Q: What surface of the target does the binder cover?

A: The target is a cyclin-dependent kinases regulatory subunit from Ascidiacea. The binder, a nanobody, covers a largely helical face near its N-terminus, two short helices further along and neighbouring loops. Nothing here is measured: structures and effects on binding are all a model's predictions.

Q: The target is: MNKLSCSGSGKNQAIWAEEALKTLQSQMQKLQSQIRYSTKYSDSTYDYRHVFLPPTLARMVPNQHLLSEGEWRNLGIQQSLGWEHYMKHNPEPHILLFRRPNYDMDTS

The starting nanobody is: QVQLVESGGGVVQTGDSLMLSCTVSGHTFGINILGWFRQTPRKQREFVAAIIWVVDTTIYGNSVKGRFTVSRDNAKNMVYLRMNSLKPEDTAVYFCAVLERDIDEDGNPYYYTYWGQGTQVTVSS

In silico complex, binder last:
């Protein structure tokens, strides 16, 4: 049983100072509030969205690596299922480019 | 699969300074806290210092506050512990550690701590 998500977070975090854990929680909330999301735009196949990371979070994004859903949710990006990080924006690496298949069955 | 390797331990005199280093390698996405712990044979592992990965905020245990400084170098994937004004009571095995956040199959967050193998620091009178 190495999962620590039952009624308590589990003992692996219990050895860290309470101040460190509370500080982490507070800083993650602050960073999440700084993430910005563009309006959507579309073509016949996909909706698209840009997500703008504050510099602190942008430093966590691995070079040459498209983020999985788990990975970008761990950064604090909040968006519905189906969005995928599909492109790097090398001139401005803090901008993540997302797309999602549109489900407009009546049009393209 | 974070891997941690400590270095810089040794034997020093009371009042000396020493810097420990920790190389952090492998999959580092998900690391939330990097820190240092220490242990003597008769005691549980004691928290020494931590740095919050994304924001460089530092936290210190009461016994080392004002004497020790934790820092990191993101370009080298290194975490450091500078220990000043060392006392015999600081003699211990020092462990580098990281706290990682991940998500289980049910979508719930969980935390796991990865440990290095430790480096001995001995402070003589």
């Amino acid at each position: 049983m190495n999962k620590l998500s039952c009624s308590g977070s589990g003992k692996n975090q219990a050895i860290w100072a309470e101040e460190a854990l509370k500080t982490l929680q507070s800083q993650m909330q602050k960073l999440q509030s700084q993430i910005r999301y563009s309006t959507k735009y579309s073509d016949s196949t996909y909706d698209y969205r840009h997500v703008f990371l504050p510099p602190t979070l942008a430093r966590m994004v691995p070079n040459q690596h498209l983020l999985s859903e788990g990975e970008w949710r761990n950064l604090g990006i909040q968006q519905s299922l189906g969005w995928e990080h599909y492109m790097k924006h090398n001139p401005e690496p803090h901008i993540l480019l997302f797309r999602r298949p549109n489900y407009d069955m009546d049009t393209s | 699969q974070v891997q941690l390797v400590e270095s810089g331990g040794g034997v020093v005199q009371t009042g000396d300074s020493l810097m420990l280093s920790c190389t952090v390698s492998g999959h580092t996405f998900g690391i939330n806290i990097l820190g240092w712990f220490r242990q003597t044979p008769r005691k549980q592992r004691e928290f020494v210092a931590a740095i919050i990965w994304v924001v460089d905020t530092t936290i210190y245990g009461n016994s080392v506050k004002g004497r020790f400084t934790v820092s990191r170098d993101n370009a080298k994937n290194m975490v450091y512990l500078r220990m000043n004004s060392l006392k015999p009571e600081d003699t211990a095995v020092y462990f580098c550690a990281v706290l990682e956040r991940d998500i289980d199959e049910d979508g719930n967050p969980y935390y796991y701590t990865y440990w290095g193998q430790g480096t001995q620091v001995t402070v003589s009178s």

Numbering is sequential along each chain, with no antibody scheme. Substitutions are always in the binder, and each step is compared with the parent, the best design so far.

What do G35K, I103L and Y110F do?

A: G35 in CDR1 grazes target W16; in CDR3, I103 grazes target N74 and Y110 has no stable contact. The step is predicted to be strongly deleterious, leaving no reliable pose. Lysine may not fit beside W16.

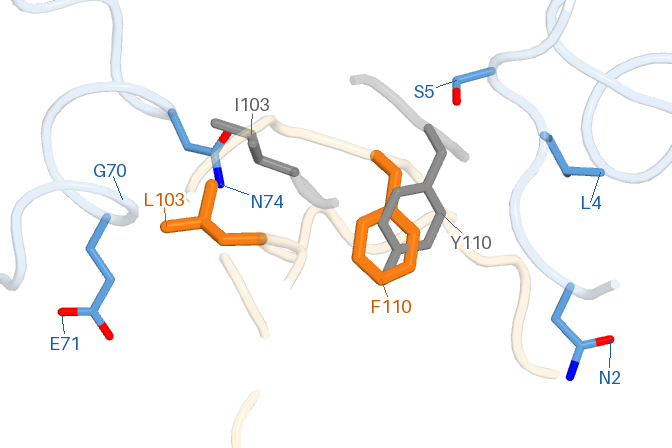
I103L and Y110F near target L4 and N74, with old side chains gray, new ones orange and target residues blue. Dashes in these pictures mark polar contacts in a single prediction; the discussion ignores those that don't recur across predictions.

Q: And L99Q with Y112T, in CDR3?

A: L99 rests on target W16, and Y112 brushes target N12. The pair is expected to reduce affinity. The pose becomes uncertain, perhaps because polar glutamine covers tryptophan poorly.

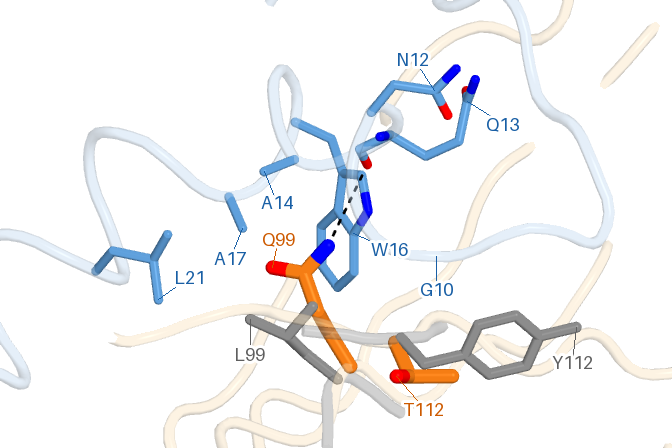
L99Q and Y112T near target N12 and W16.

Q: What about F29Y, N32H, I33L and N108K?

A: In CDR1, F29 contacts target P62, L67, E71 and L75, N32 meets L24, and I33 meets W16, A20 and L24. N108 in CDR3 is free. The set is predicted to be neutral. H32 adds target M28 and a hydrogen bond to N74, possibly offsetting the loss of L67, L75 and A20.

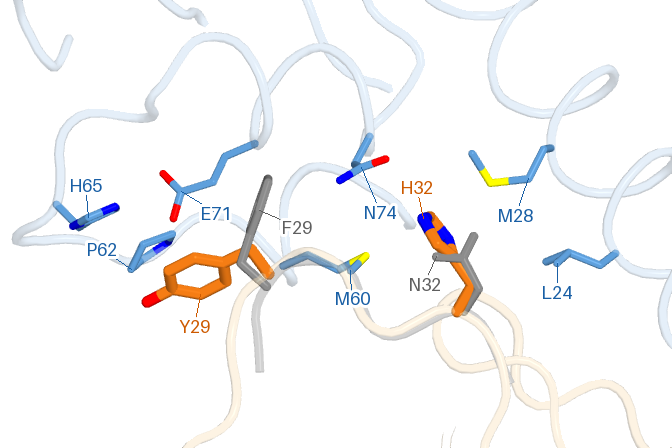
F29Y and N32H near target M28, P62 and N74.

Q: N32K, A97D and Y110I?

A: N32 touches target L24, A97 in CDR3 touches W16, and Y110 is free. These are predicted to be harmless, but the parent stays. The binder shifts, loosening its hold on target I15 and W16 while forming backbone hydrogen bonds to N2 and L4, which may compensate.

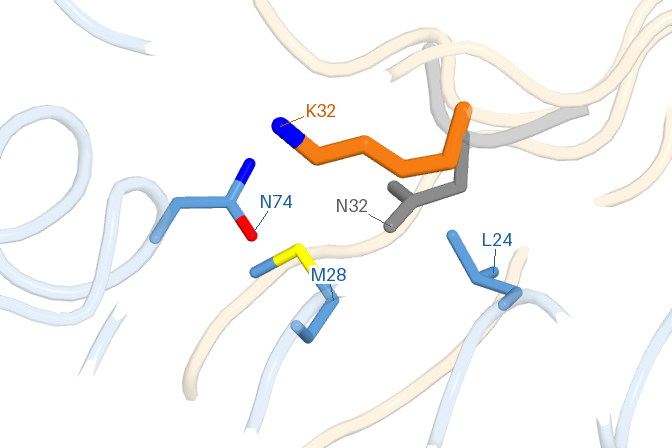
N32K near target L24.

Q: How do L34I and I59V fare?

A: L34 in CDR1 skims target W16; I59 in CDR2 lies on E19, A20 and T23. The modelled interaction is about unchanged. Both conservative replacements keep their contacts, and in a shifted pose binder I31 replaces R101 in hydrogen bonding to target N74.

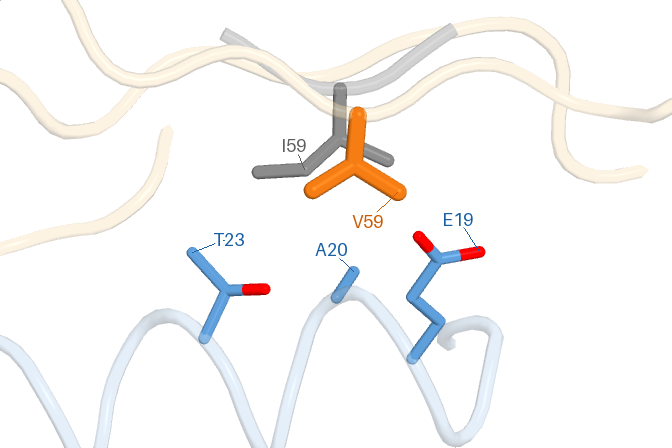
I59V near target E19, A20 and T23.

Q: Next are G30F, E105P, Y112F and Y114E.

A: Only Y112 touches the target, faintly, at N12. This variant is a better predicted binder and becomes the parent. F30 in CDR1 reaches target E71 and N74, F112 meets C6, and binder I103 gains R73; P105 and E114 stay free. A ring replacing glycine plausibly buries more surface, though no substitution is isolated.

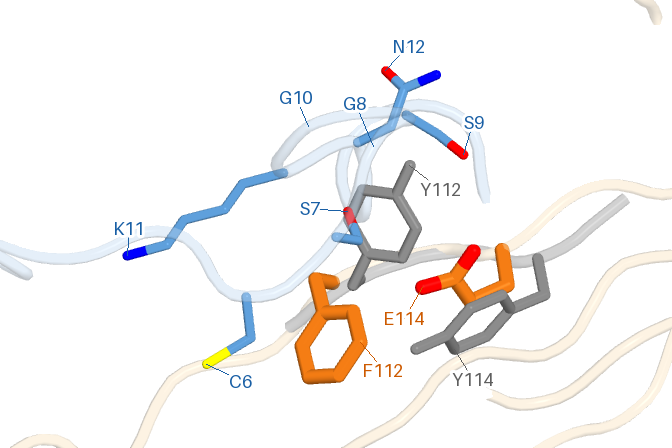
Y112F and Y114E near target C6 and N12.

Q: What of I52W, D56Y and P109Q?

A: In CDR2, I52 sits on target L24 and D56 grazes R59; P109 in CDR3 is free. They are expected to reduce affinity sharply, and no dependable pose emerges. Tryptophan may crowd the helix, with the other changes possibly adding to the cost.

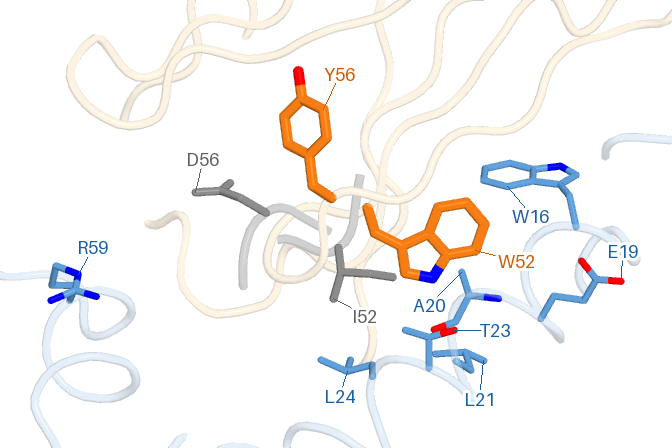
I52W and D56Y near target L24 and R59.

Q: And A50T, R101N, P105N and T113V?

A: A50 in CDR2 touches target W16. In CDR3, T113 both touches and hydrogen bonds to W16, R101 hydrogen bonds to target N74, and P105 is free. The modelled interaction gets much weaker. As the binder shifts, T50 gains a hydrogen bond to W16, but valine cannot keep T113's, and the shorter N101 loses N74. Those lost bonds probably matter.

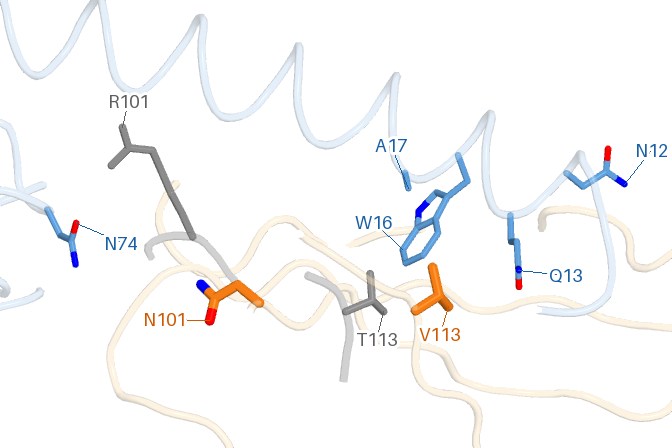
T113V and R101N near target W16 and N74.

Q: L99R, Y110S and T113D, all in CDR3?

A: L99 covers target Q13 and W16, Y110 now meets K11, and T113 holds W16. The trio is predicted to be very harmful. No pose is credible, perhaps because two charges land beside the tryptophan ring.

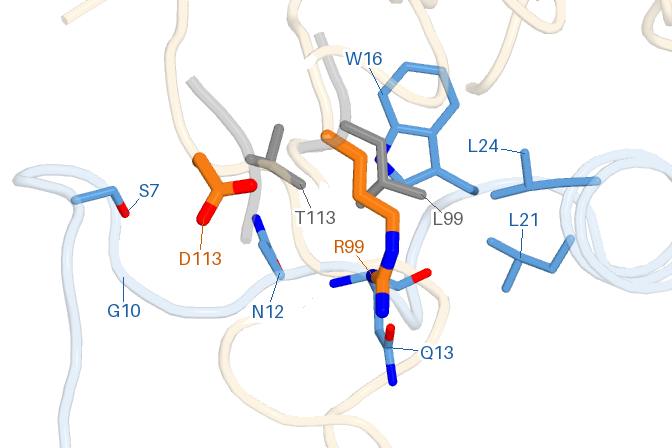
T113D and L99R near target Q13 and W16.

Q: What happens with F30M, V54I, L99G and P109V?

A: F30 touches target E71 and N74, V54 in CDR2 nestles among M28, L31, T56 and M60, L99 covers Q13 and W16, and P109 is free. The result is a far poorer predicted binder, with no settled pose. Removing leucine's side chain may uncover W16, among several possible causes.

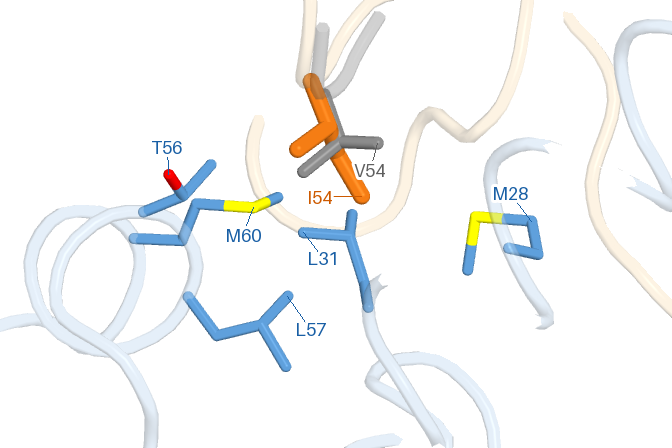
V54I near target M28, L31, T56 and M60.

Q: And V54L, D56L, I59W and F112W?

A: V54 occupies that same patch, D56 grazes target R59, I59 lies on E19 and A20, and F112 meets C6. The step is predicted to be markedly deleterious. In a shifted pose, L54 loses target M28 and L31, W59 only skims the helix, and L56 and W112 are free. The added bulk seems to fit badly.

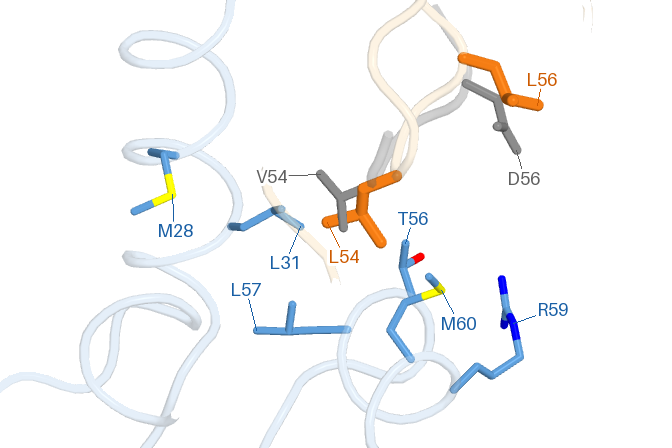
V54L and D56L near target L31, R59 and M60.

Q: What do W53R and T57H do in CDR2?

A: W53 brushes target R59 and M60, and T57 touches T23. The pair is expected to enhance affinity and is carried forward. R53 settles against M60 and H57 keeps T23, though binder I103 loses R73. Arginine's flexible stem may suit methionine better than a rigid ring does.

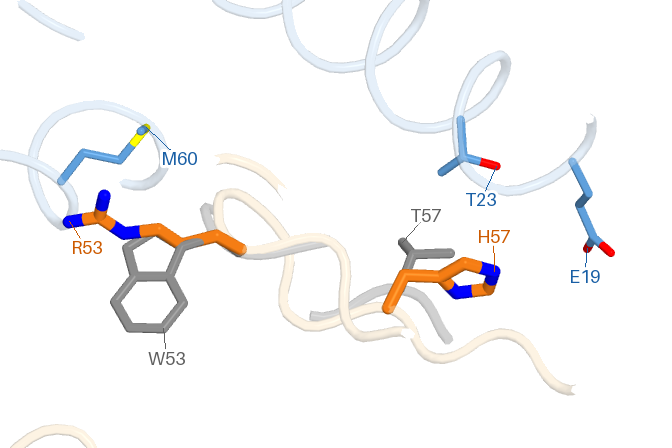
W53R and T57H near target T23 and M60.

Q: Then I103V, N108K and Y110S?

A: I103 grazes target N74; the others are free in this parent. The step is predicted to be beneficial, giving a new parent. V103 meets target R73, while K108 and S110 stay free. The pose shifts, bringing binder F29 onto target G70 and N74, and F30 onto M60. That repacking may explain the gain.

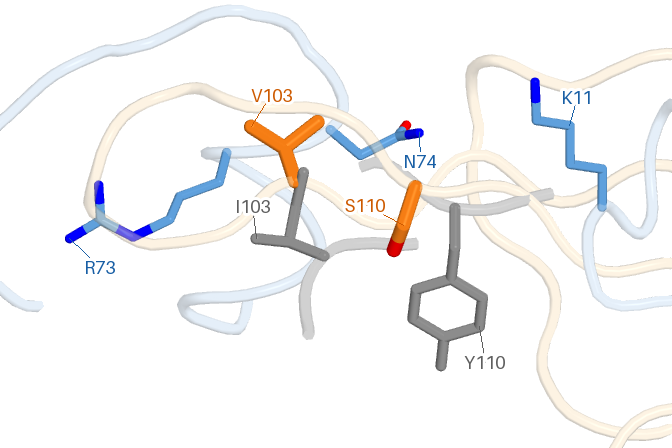
I103V and Y110S near target K11, R73 and N74.

Q: How about I33E, R53I, L99I and F112Y?

A: I33 contacts target W16, A20 and L24, R53 meets M60, L99 covers Q13 and W16, and F112 brushes N12. The modelled interaction gets far weaker, with no trustworthy pose. Burying glutamate among nonpolar residues is a likely cost.

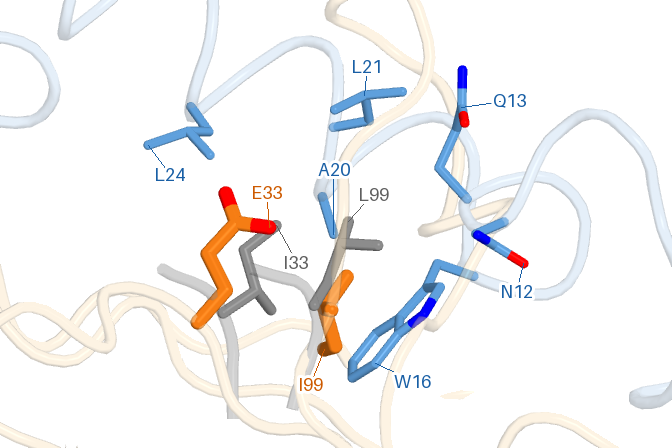
I33E and L99I near target W16, A20 and L24.

Q: And F29L with L99V?

A: F29 lies on target G70 and N74, and L99 on Q13 and W16. This is a poorer predicted binder. As the pose shifts, L29 touches E71 and N74, while V99 leaves W16 for L4. Leucine's particular reach and shape may matter at 99, although it never changes alone.

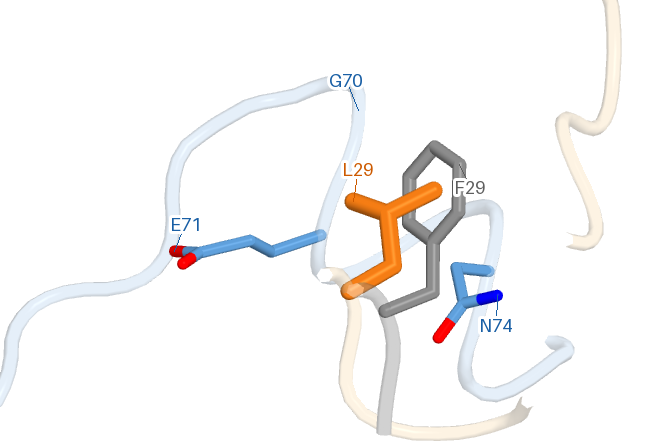
F29L near target G70, E71 and N74.

Q: F30N, D106Y and T113S?

A: F30 now contacts target M60, P62, L67, E71 and L75, with a backbone hydrogen bond to N74. D106 in CDR3 is free, and T113 hydrogen bonds to W16 and the N12 backbone. The set is expected to reduce affinity greatly, and the pose is unresolved. Asparagine probably cannot fill the ring's mostly hydrophobic site, and serine lacks threonine's methyl for packing.

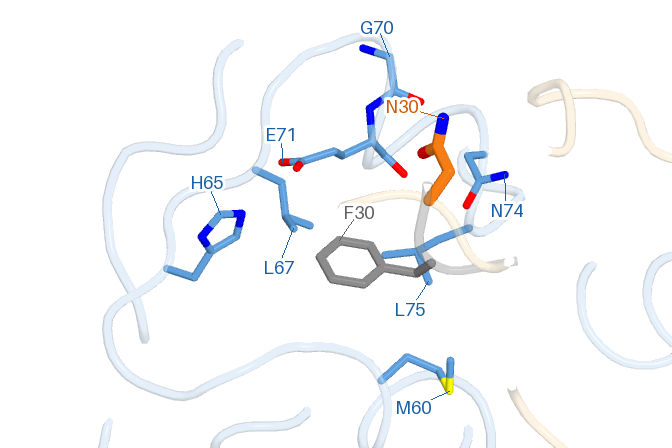
F30N near target M60, L67 and L75.

Q: What about I33L with I52W?

A: I33 touches target W16, A20 and L24; I52 touches A20, T23 and L24. The pair is predicted to be harmful. L33 keeps its partners, but W52 loses A20 and binder V55 loses target Q27. Since I33L appears in a neutral step, tryptophan's bulk is the likelier cause.

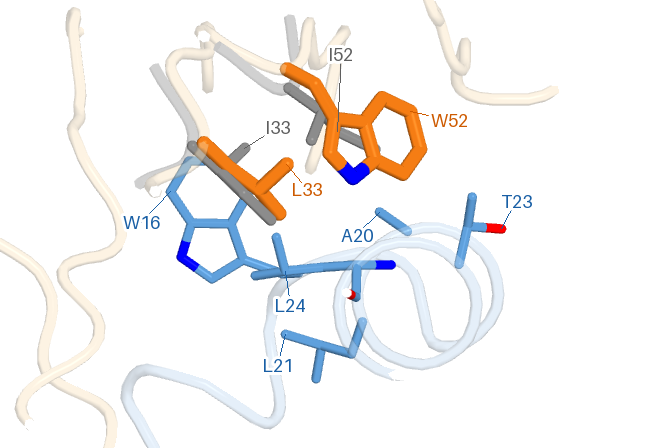
I33L and I52W near target A20, T23 and L24.

Q: And I31E, P105E, Y111I and F112D?

A: I31 in CDR1 contacts target M28, N74 and L75. P105 now rests on R73 and L81, Y111 on Q13 and L21, and F112 brushes N12. These are predicted to be highly deleterious, and no convincing pose remains. Acidic groups may disrupt the nonpolar packing, particularly at 31.

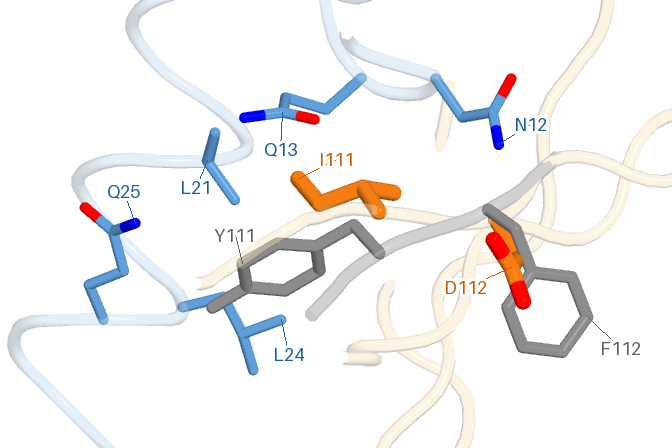
Y111I and F112D near target N12, Q13 and L21.

Q: Which design is best overall?

A: The parent carrying G30F, W53R, T57H, I103V, E105P, N108K, Y110S, Y112F and Y114E. It is a far better predicted binder than the start, with a confidently modelled interface.

Its sequence is: QVQLVESGGGVVQTGDSLMLSCTVSGHTFFINILGWFRQTPRKQREFVAAIIRVVDHTIYGNSVKGRFTVSRDNAKNMVYLRMNSLKPEDTAVYFCAVLERDVDPDGKPSYFTEWGQGTQVTVSS

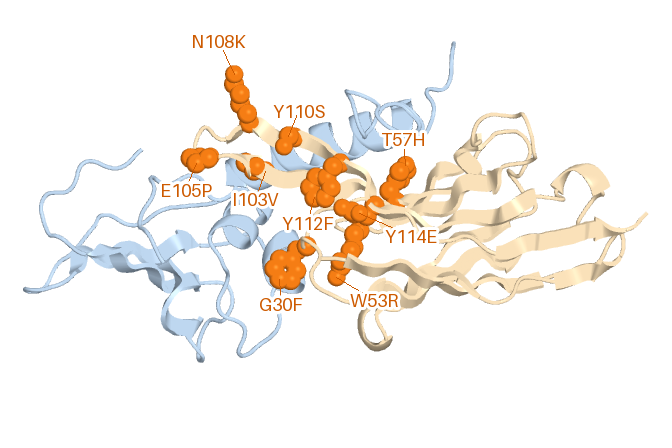
The final complex, with the target pale blue, the binder pale orange and side chains that differ from the start as orange spheres.

Q: What does this target want from a binder?

A: The predictions favor a close, mostly nonpolar fit around target W16, supplied by binder I33, F37, A50, A97 and L99, with T113 adding a hydrogen bond. Along the same helix, they favor modest aliphatic side chains at binder 52, 54 and 59.

At the patch around target M60 and L75, they favor an aromatic ring at binder 30 and a hydrophobic residue at 31, with R53 alongside. Binder R101 hydrogen bonds to target N74, while V103 and P105 cover R73.

They disfavor replacing L99 or T113, tryptophan at 52 or 59, and acids at 31 or 33, whereas 32, 108 and 110 look permissive. Since substitutions always come in groups, each single-position preference remains an inference.